User: The target is a sulfotransferase family protein from Chromatiaceae.

Target sequence: MKTLWIHAGMPKCGSSALQVFLAKNRQRLLAEGIDYLALSDLSQAKKGGITSGNAGFLSRSMLDKADEGYFQDDGTLYQSLLDAVSNTKTESCLLSSEFFAFVGTDAYRKLLEDLRAQDCQAKCIYYVRRQDQVLVSGYMQKVKRHHYTGDPETFVRDTYQEYVLLRYYDSARRFEQLFGAGNLIVGLYEATQRHPKGIAGDFLAKLLGHCPKWVAPQPAVNPSPSPVELKLMLAANRYRPRMRFSDILAANSAGSGRSRPYERHHLLAPAMTETVLDYFAEQNQLLAEHYTHGEAFPPYQASPHLDLNNIPVDADDLMDIVAGFLVNFDQRLAKLEQSAVSSG

Starting minibinder: MDEEELEEKLEDLSKELKQLLEELMKEADDDDDDDDDYDFIIAFLVILKVIVNDFIYSNKTKVKVLEFFLMVIKEAKKFIKELRKIKRRR

Predicted starting complex, target first:
């Protein structure tokens, strides 16, 4: 009997780094008995767009039609999954997508029934992160990609009670009821950050019962903006909301060799953080008792609060950014002058 | 240059940057073609405005820093002049 592992995220819990690792090491994973499936949507997506993991479009096709991110599949993606599972030569195969966190009960039941018809069981694994950190990460993404102009306190206050995925015990109970007792693994994102080999090492230890020696520490993907970068993005969002400012900033400061010390700042004041964590305290306690073997999130320890109204000026970082733009001025002027001659 | 005169020049610069940004954003919205060059210069002016405002409110400003900003804005104006010339020819 084959096993299909479904890595269901969750969002903001290291899935991008894990998915890069899985894609890069597919052959070594095969040698460990894990087929990180090469689905037809992965082949097509490489030519037309970016997906979340190897099952981005597949998992989006399993959402409710009313859900944000829904993708209409004509049946070819779903059938390609069933064919891939049937044809794999390994004991286990693997899907990864953050969108699996949002897939409804009926879609999962159909998938599990179809897999059982092929003598395949399904197991689910995902990570959770302390809720204040997920909300802050979501805020930064909304500023970076969705032109948000509000402060982090407003964003969190408007969001934390309505974001049902943050009710980690309730979510884990639902996944256990769907997949069955013994078929759910819940990990703490914070534990992966302490693992010598990061989320990839923790993930494989959970799937295989050990971490293979060939696993190396993974480089960071999608780093958080610095306080100065966040200040600039907020200002840009107020001036021109449709502008791709984060991409412009990255392109014109890439390769600068910025040697800034890492500074940990908390975007939420301690009172707001405590409010959020108190709200989820029972969920987190029950999660630890029932699903993470007594392992709990690290306790909150206040650190210097970054007030967006009083972001300190880092003149060296600002001057490095300005210098990057000045270097690109001459290149763009030459292109504009060439375009004027060609057009005239 | 004394501190009061320098602060006044920085405030004038901040107002000029605001006016340029408002003009360029309208020009970018009126342009049916590629906005990439407008987005580039608008992004740069936003950065300059943030820098100038922070020097007004948080740091003592030195004459060399003001001279640097005046030079940088002079280069930005050259870029804007060429951009407007190209967009007008259509």
């Amino acid at each position: 009997m084959k096993t299909l592992w479904i890595h269901a995220g969750m969002p903001k819990c290291g899935s991008s780094a894990l998915q890069v690792f899985l894609a890069k090491n597919r052959q070594r994973l095969l040698a460990e008995g894990i087929d990180y499936l090469a689905l037809s949507d992965l082949s097509q997506a490489k030519k037309g767009g970016i997906t979340s993991g190897n099952a981005g479009f597949l998992s989006r096709s399993m959402l409710d039609k009313a859900d944000e991110g829904y993708f209409q599949d004509d049946g070819t993606l779903y059938q390609s999954l069933l064919d891939a599972v049937s044809n794999t030569k390994t004991e286990s195969c693997l899907l990864s997508s953050e969108f699996f966190a949002f897939v409804g009960t009926d879609a999962y039941r159909k998938l599990l029934e179809d897999l059982r018809a092929q003598d395949c069981q399904a197991k689910c694994i995902y990570y959770v992160r302390r809720q204040d950190q997920v909300l802050v990460s979501g805020y930064m993404q909304k500023v970076k990609r969705h032109h948000y102009t509000g402060d982090p306190e407003t964003f969190v206050r408007d969001t934390y009670q309505e974001y049902v995925l943050l009710r980690y015990y309730d979510s884990a109970r639902r996944f256990e009821q769907l997949f069955g007792a013994g078929n759910l693994i819940v990990g703490l994102y914070e534990a992966t950050q302490r693992h010598p080999k990061g989320i990839a090492g923790d993930f494989l230890a959970k799937l295989l019962g050990h971490c293979p020696k060939w696993v190396a520490p993974q480089p960071a993907v999608n780093p958080s903006p610095s306080p100065v970068e966040l200040k600039l993005m907020l200002a840009a969002n107020r001036y021109r909301p449709r502008m791709r400012f984060s991409d412009i900033l990255a392109a014109n400061s890439a390769g600068s060799g910025r040697s800034r010390p890492y500074e940990r700042h908390h975007l939420l004041a301690p009172a707001m953080t405590e409010t959020v964590l108190d709200y989820f305290a029972e969920q987190n306690q029950l999660l630890a008792e029932h699903y993470t073997h007594g392992e709990a999130f690290p306790p909150y320890q206040a650190s210097p609060h970054l007030d967006l109204n009083n972001i300190p000026v880092d003149a060296d970082d600002l001057m490095d950014i300005v210098a990057g733009f000045l270097v690109n001025f001459d290149q763009r002027l030459a292109k504009l002058e060439q375009s004027a001659v060609s057009s005239g | 240059m004394d501190e009061e005169e320098l602060e006044e020049k920085l405030e004038d610069l901040s107002k000029e940057l605001k006016q340029l940004l408002e003009e360029l954003m309208k020009e970018a919205d009126d342009d049916d073609d590629d906005d990439d060059d407008y987005d580039f210069i608008i992004a740069f002016l936003v950065i300059l405005k943030v820098i100038v405002n922070d020097f007004i409110y948080s740091n003592k400003t030195k004459v060399k820093v003001l001279e640097f900003f005046l030079m940088v804005i002079k280069e930005a104006k050259k870029f804007i002049k060429e951009l407007r010339k190209i967009k007008r020819r259509r």

Model: All structures and binding effects here come from computation, not measurement.

User: Label the binder's F40L/F44L variant as a gain, a loss or neutral for binding.

Model: A large predicted loss. On binder helix 2, F40 lies against the target's N252, F325, N328, F329 and R332, and F44 against V322, F325 and F329. The variant cannot be placed reliably. Losing both rings may weaken the aromatic packing, but this step doesn't separate the replacements. The start remains the running best.

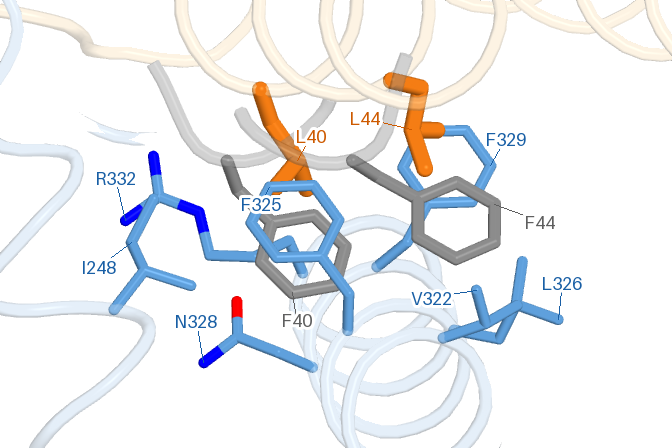
F40L/F44L near target F325, F329 and R332, with old side chains gray, new ones orange and target residues blue. The close-ups each come from a single predicted structure, whose polar contacts are dashed; the text follows the consensus of the predictions, so the two can differ.

User: What's V46L likely to do to binding?

Model: Likely very little, so it isn't kept. On helix 2, valine touches target A235, A236 and Y239. Leucine retains the last two, while binder K49 leaves Y239. Either aliphatic side chain seems to suit this patch.

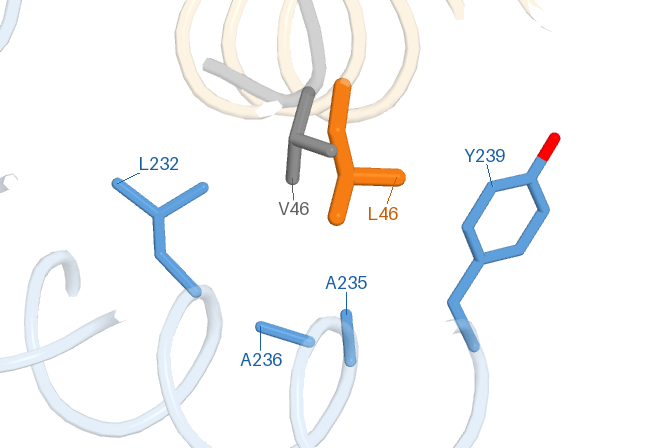
V46L beside target A235, A236 and Y239.

User: Frankly, is F44P good or bad news for binding?

Model: Neutral news, as modelled, and F44 stays. Proline keeps target F325 and F329 and trades V322 for I248. Binder F40 loses both target rings, but binder L48 picks up target V322 and F325. Proline usually strains a helix, so repacking may be compensating.

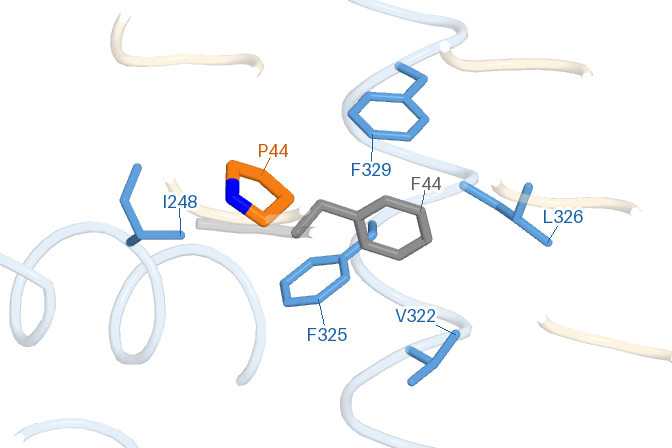
F44P among target I248, V322, F325 and F329.

User: Is I47R/E82Q a gain, a loss or neutral?

Model: A large predicted loss, and both are dropped. I47 on helix 2 nestles among target L232, F245, I321 and F325; E82 on helix 3 touches target L333, near the like-charged E337. No dependable complex emerges. Burying arginine's charge is a plausible cause, though neither replacement is tested alone.

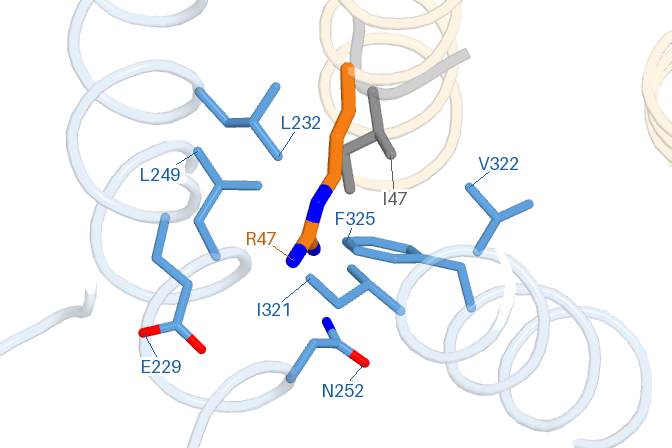
I47R among target L232, I321 and F325.

User: What's the likely effect of L48F?

Model: No real change is expected, so L48 stays. This helix 2 leucine only grazes target V322, and phenylalanine finds no lasting partner. Contacts gained and lost elsewhere may roughly cancel.

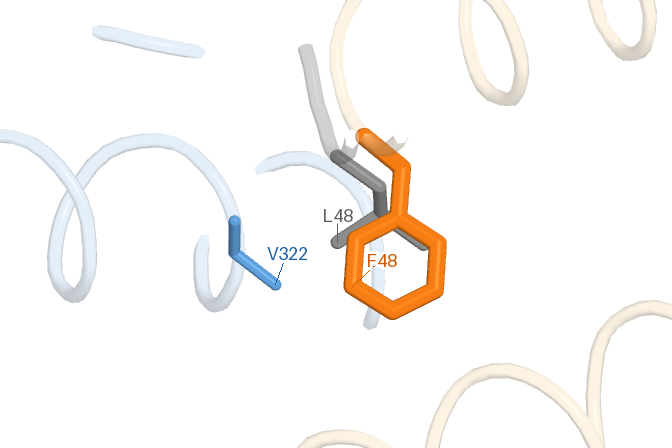
L48F near target V322.

User: What's the news for binding with T61E?

Model: Good news: predicted binding rises, and this becomes the running best. On helix 3, threonine has no consistent contact, whereas glutamate rests against target A315. Binder V46, L48 and V50 gain target F245, V322 and A235 respectively, while binder L21 and M25 leave target Y239. Glutamate forms no salt bridge, so the benefit may come from a shift in how the binder sits.

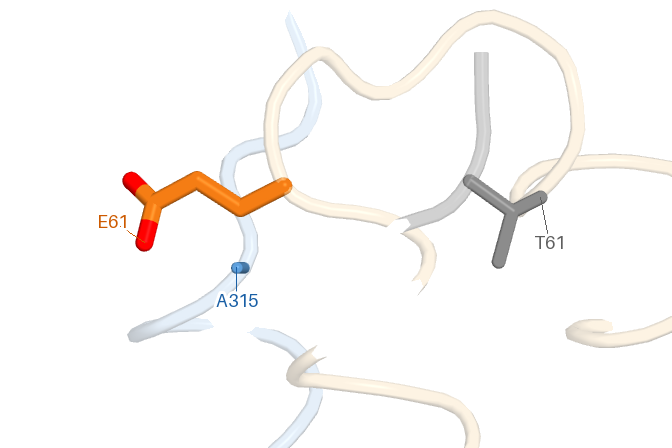
T61E beside target A315, with the old binder overlaid on the new pose.

User: How would you label F55E: gain, loss or neutral?

Model: A large computed loss, so F55 stays. This loop residue contacts target K231, L232 and V313, and with glutamate the binder finds no convincing placement. A carboxylate probably cannot replace a ring against those nonpolar side chains, even with a lysine nearby.

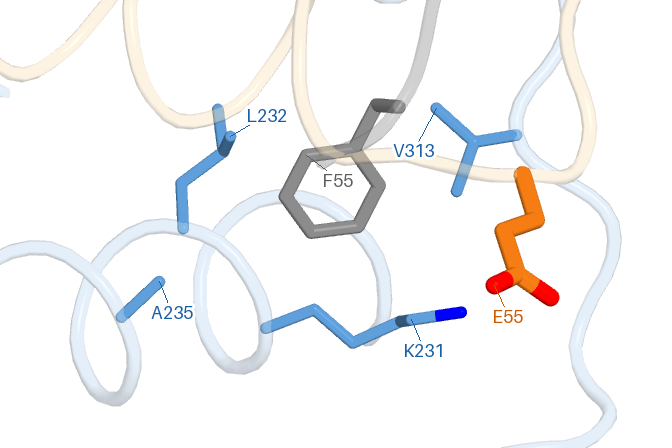
F55E overlaid on the earlier design's pose, near target K231, L232 and V313.

User: What's A43W/V46W likely to do?

Model: It is expected to diminish binding, so neither is kept. A43 on helix 2 touches target F245 and I248, and tryptophan adds A236 and F325. Binder position 46 exchanges target A236 and F245 for Y239, and binder D39 loses target M243. Two bulky rings may crowd this face, though their separate effects are unknown.

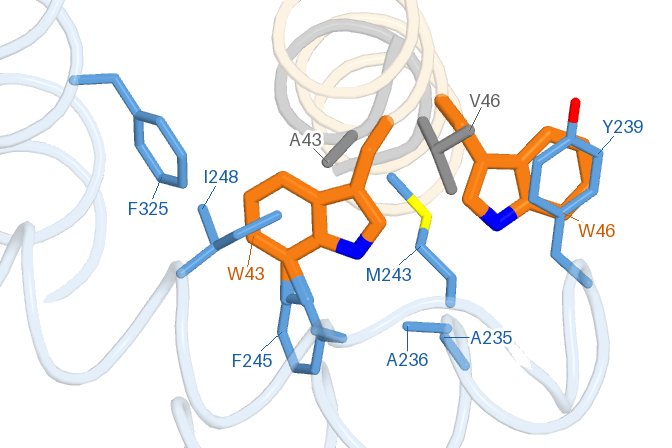
A43W/V46W against target A236, Y239, F245 and I248.

User: Plainly, is A43F/F68L good or bad news?

Model: Bad news: predicted binding suffers, and the running best stands. Binder F43 adds target A236, L249 and F325 to alanine's contacts. On helix 3, F68 covers target M319, V322 and A323, but leucine reaches only M319. Crowding at 43, lost coverage at 68, or both could be responsible.

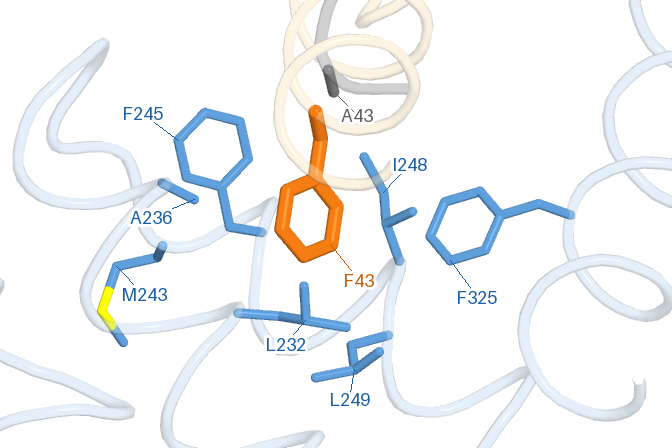
A43F among target A236, F245, I248, L249 and F325.

User: Classify V72L as a gain, a loss or neutral.

Model: A predicted loss, so V72 stays. Both side chains on helix 3 touch target V322 and L326, so the local contacts don't explain it. Elsewhere the changes are mixed, including a lost salt bridge from binder D39 to target R242.

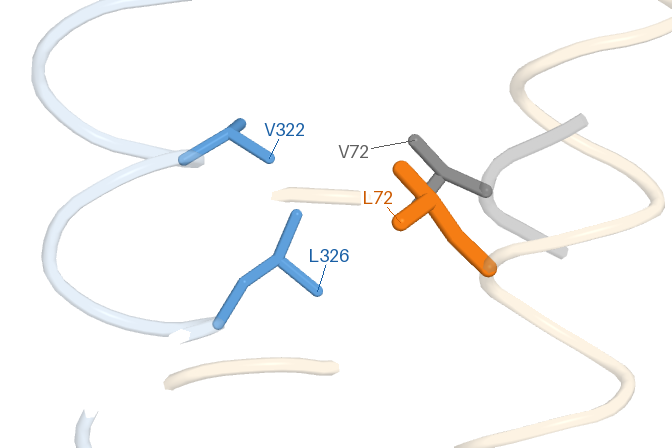
V72L against target V322 and L326.

User: What's F40M likely to do to binding?

Model: Little or nothing, by the prediction, so F40 stays. Methionine keeps target F325, F329 and R332 and gives up only N328, while binder D39 comes to lie against target R242. A long, flexible nonpolar chain can apparently cover most of the surface that the ring does.

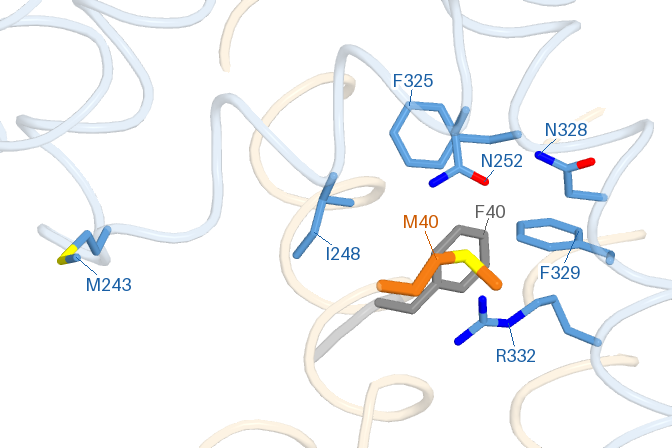
F40M near target F325, N328, F329 and R332.

User: Honestly, is V50Y good or bad news for binding?

Model: Bad news: modelled binding weakens, and it is set aside. Valine on helix 2 fits against target A235, A236 and Y239; tyrosine reaches L232 and L318 instead. In the binder's loop, D54 loses its salt bridge to target R238, and F55 leaves target K231. The larger ring may not fit valine's spot and may disturb the loop.

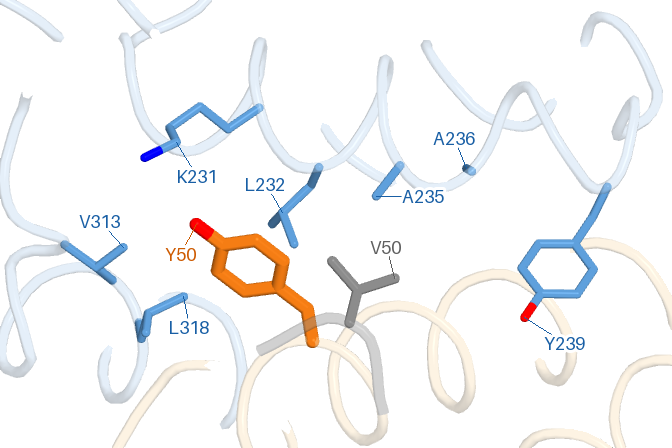
V50Y near target L232, A235, A236, Y239 and L318.

User: Gain, loss or neutral for Y57F?

Model: A predicted gain, making this the running best. The loop tyrosine has no stable contact, while phenylalanine settles against target A315 and L318. Shedding the hydroxyl probably suits that nonpolar patch. Binder L21 and M25 also return to target Y239.

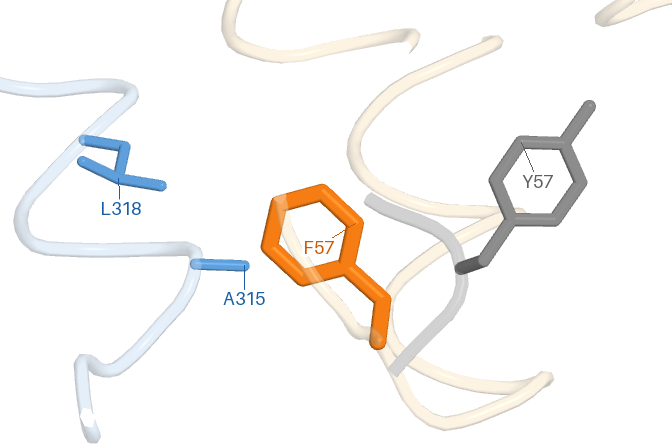
Y57F beside target A315 and L318, with the old binder overlaid on the new pose.

User: How is F44L alone likely to affect binding?

Model: Hardly at all in the prediction, and it isn't carried forward. Leucine keeps target F325 but gives up V322 and F329. This suggests that the F40L/F44L loss comes from F40L or the combination, although the surrounding design now differs.

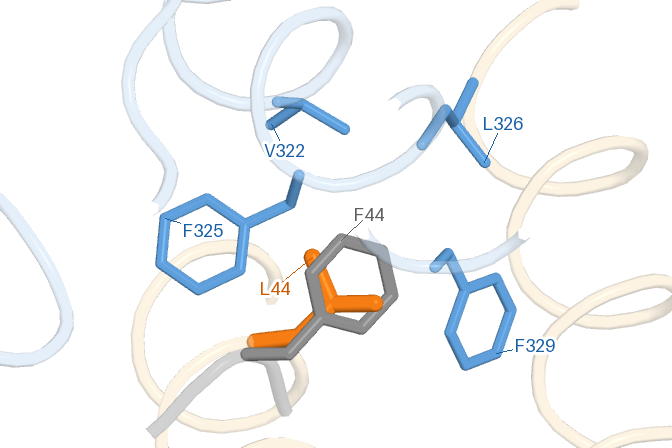
F44L near target V322, F325 and F329.

User: What kind of news is V46L/V50A?

Model: Good news: computed binding improves, and both join the running best. Binder L46 keeps target A236 and Y239, drops A235, and adds P241 and F245. Binder V50 rests on target L232, whereas alanine only brushes L232 and A235. Binder D54 gains a salt bridge to target R238. Since V46L alone is neutral in the starting design, alanine may make room for leucine to seat better, but V50A is never isolated.

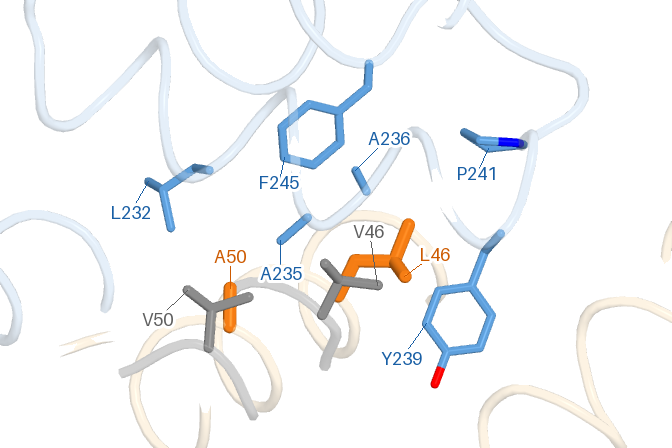
V46L/V50A against target L232, A236, Y239, P241 and F245.

User: Label F55D as a gain, a loss or neutral.

Model: A large predicted loss, so F55 stays. Its ring now contacts target K231, L232, V313 and L318, and the aspartate variant has no trustworthy bound arrangement. As with glutamate, an acid seems a poor match for this largely hydrophobic site.

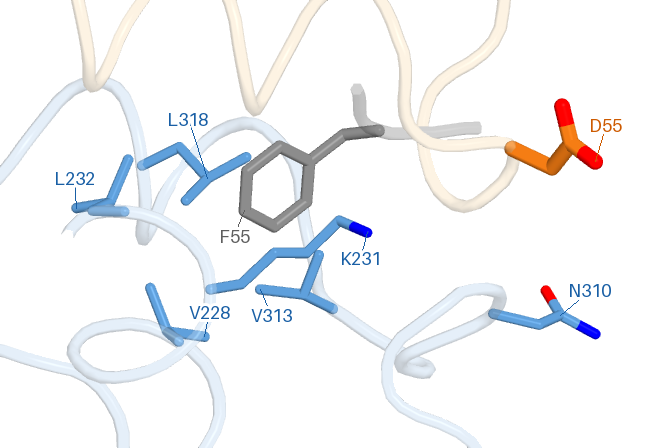
F55D overlaid on the earlier design's pose, near target K231, L232, V313 and L318.

User: What's L46E likely to do to binding?

Model: It is predicted to diminish it sharply, and L46 stays. Glutamate retains target P241 and F245 but loses A236 and Y239, and binder L21 also leaves Y239. The likely cost is stripping water from a charge in a mostly nonpolar pocket.

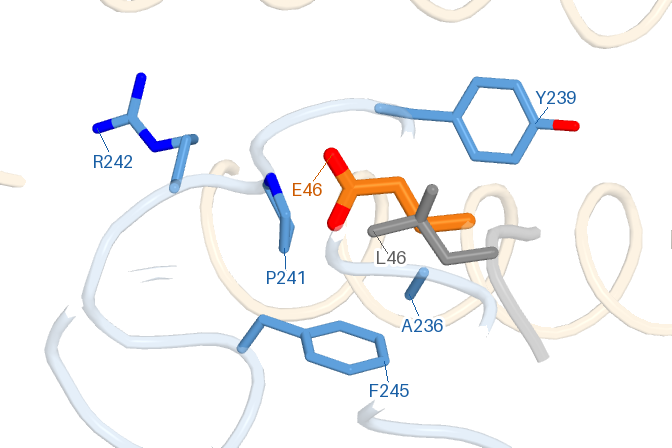
L46E among target A236, Y239, P241 and F245.

User: Which design is the best overall?

Model: The one carrying V46L/V50A/Y57F/T61E. It is predicted to bind far better than the start, and its interface is modelled with confidence.

Final sequence: MDEEELEEKLEDLSKELKQLLEELMKEADDDDDDDDDYDFIIAFLLILKAIVNDFIFSNKEKVKVLEFFLMVIKEAKKFIKELRKIKRRR

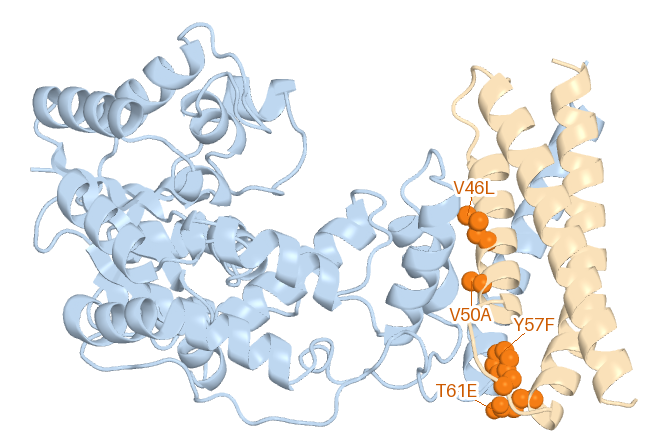
The whole final complex, with the target pale blue, the binder pale orange and the V46L/V50A/Y57F/T61E side chains as orange spheres.

User: What does this target want from a binder?

Model: The predictions favor a broad nonpolar face with well-matched side chain sizes. On binder helix 2, F40, F44 and I47 gather around target F325. Methionine at 40 is tolerated, as is leucine or proline at 44, each on its own. Leucine at 46, against target A236, Y239, P241 and F245, does well when paired with a small alanine at 50.

In the binder's loop, they favor phenylalanine at both 55 and 57, covering target L232, V313, A315 and L318. On helix 3, they favor glutamate at 61 and valine at 72, with F68 and F79 extending the nonpolar face. Binder D36, D37, D39 and D54 form salt bridges with target arginines, though no step tests them directly.

The predictions argue most strongly against acids at binder positions 46 and 55, and also against tyrosine at 50 and leucine at 72. Arginine at 47, large rings at 43, tryptophan at 46 and leucine at 40 or 68 are suspect too, but each appears only in a losing pair, so its share of the blame is uncertain.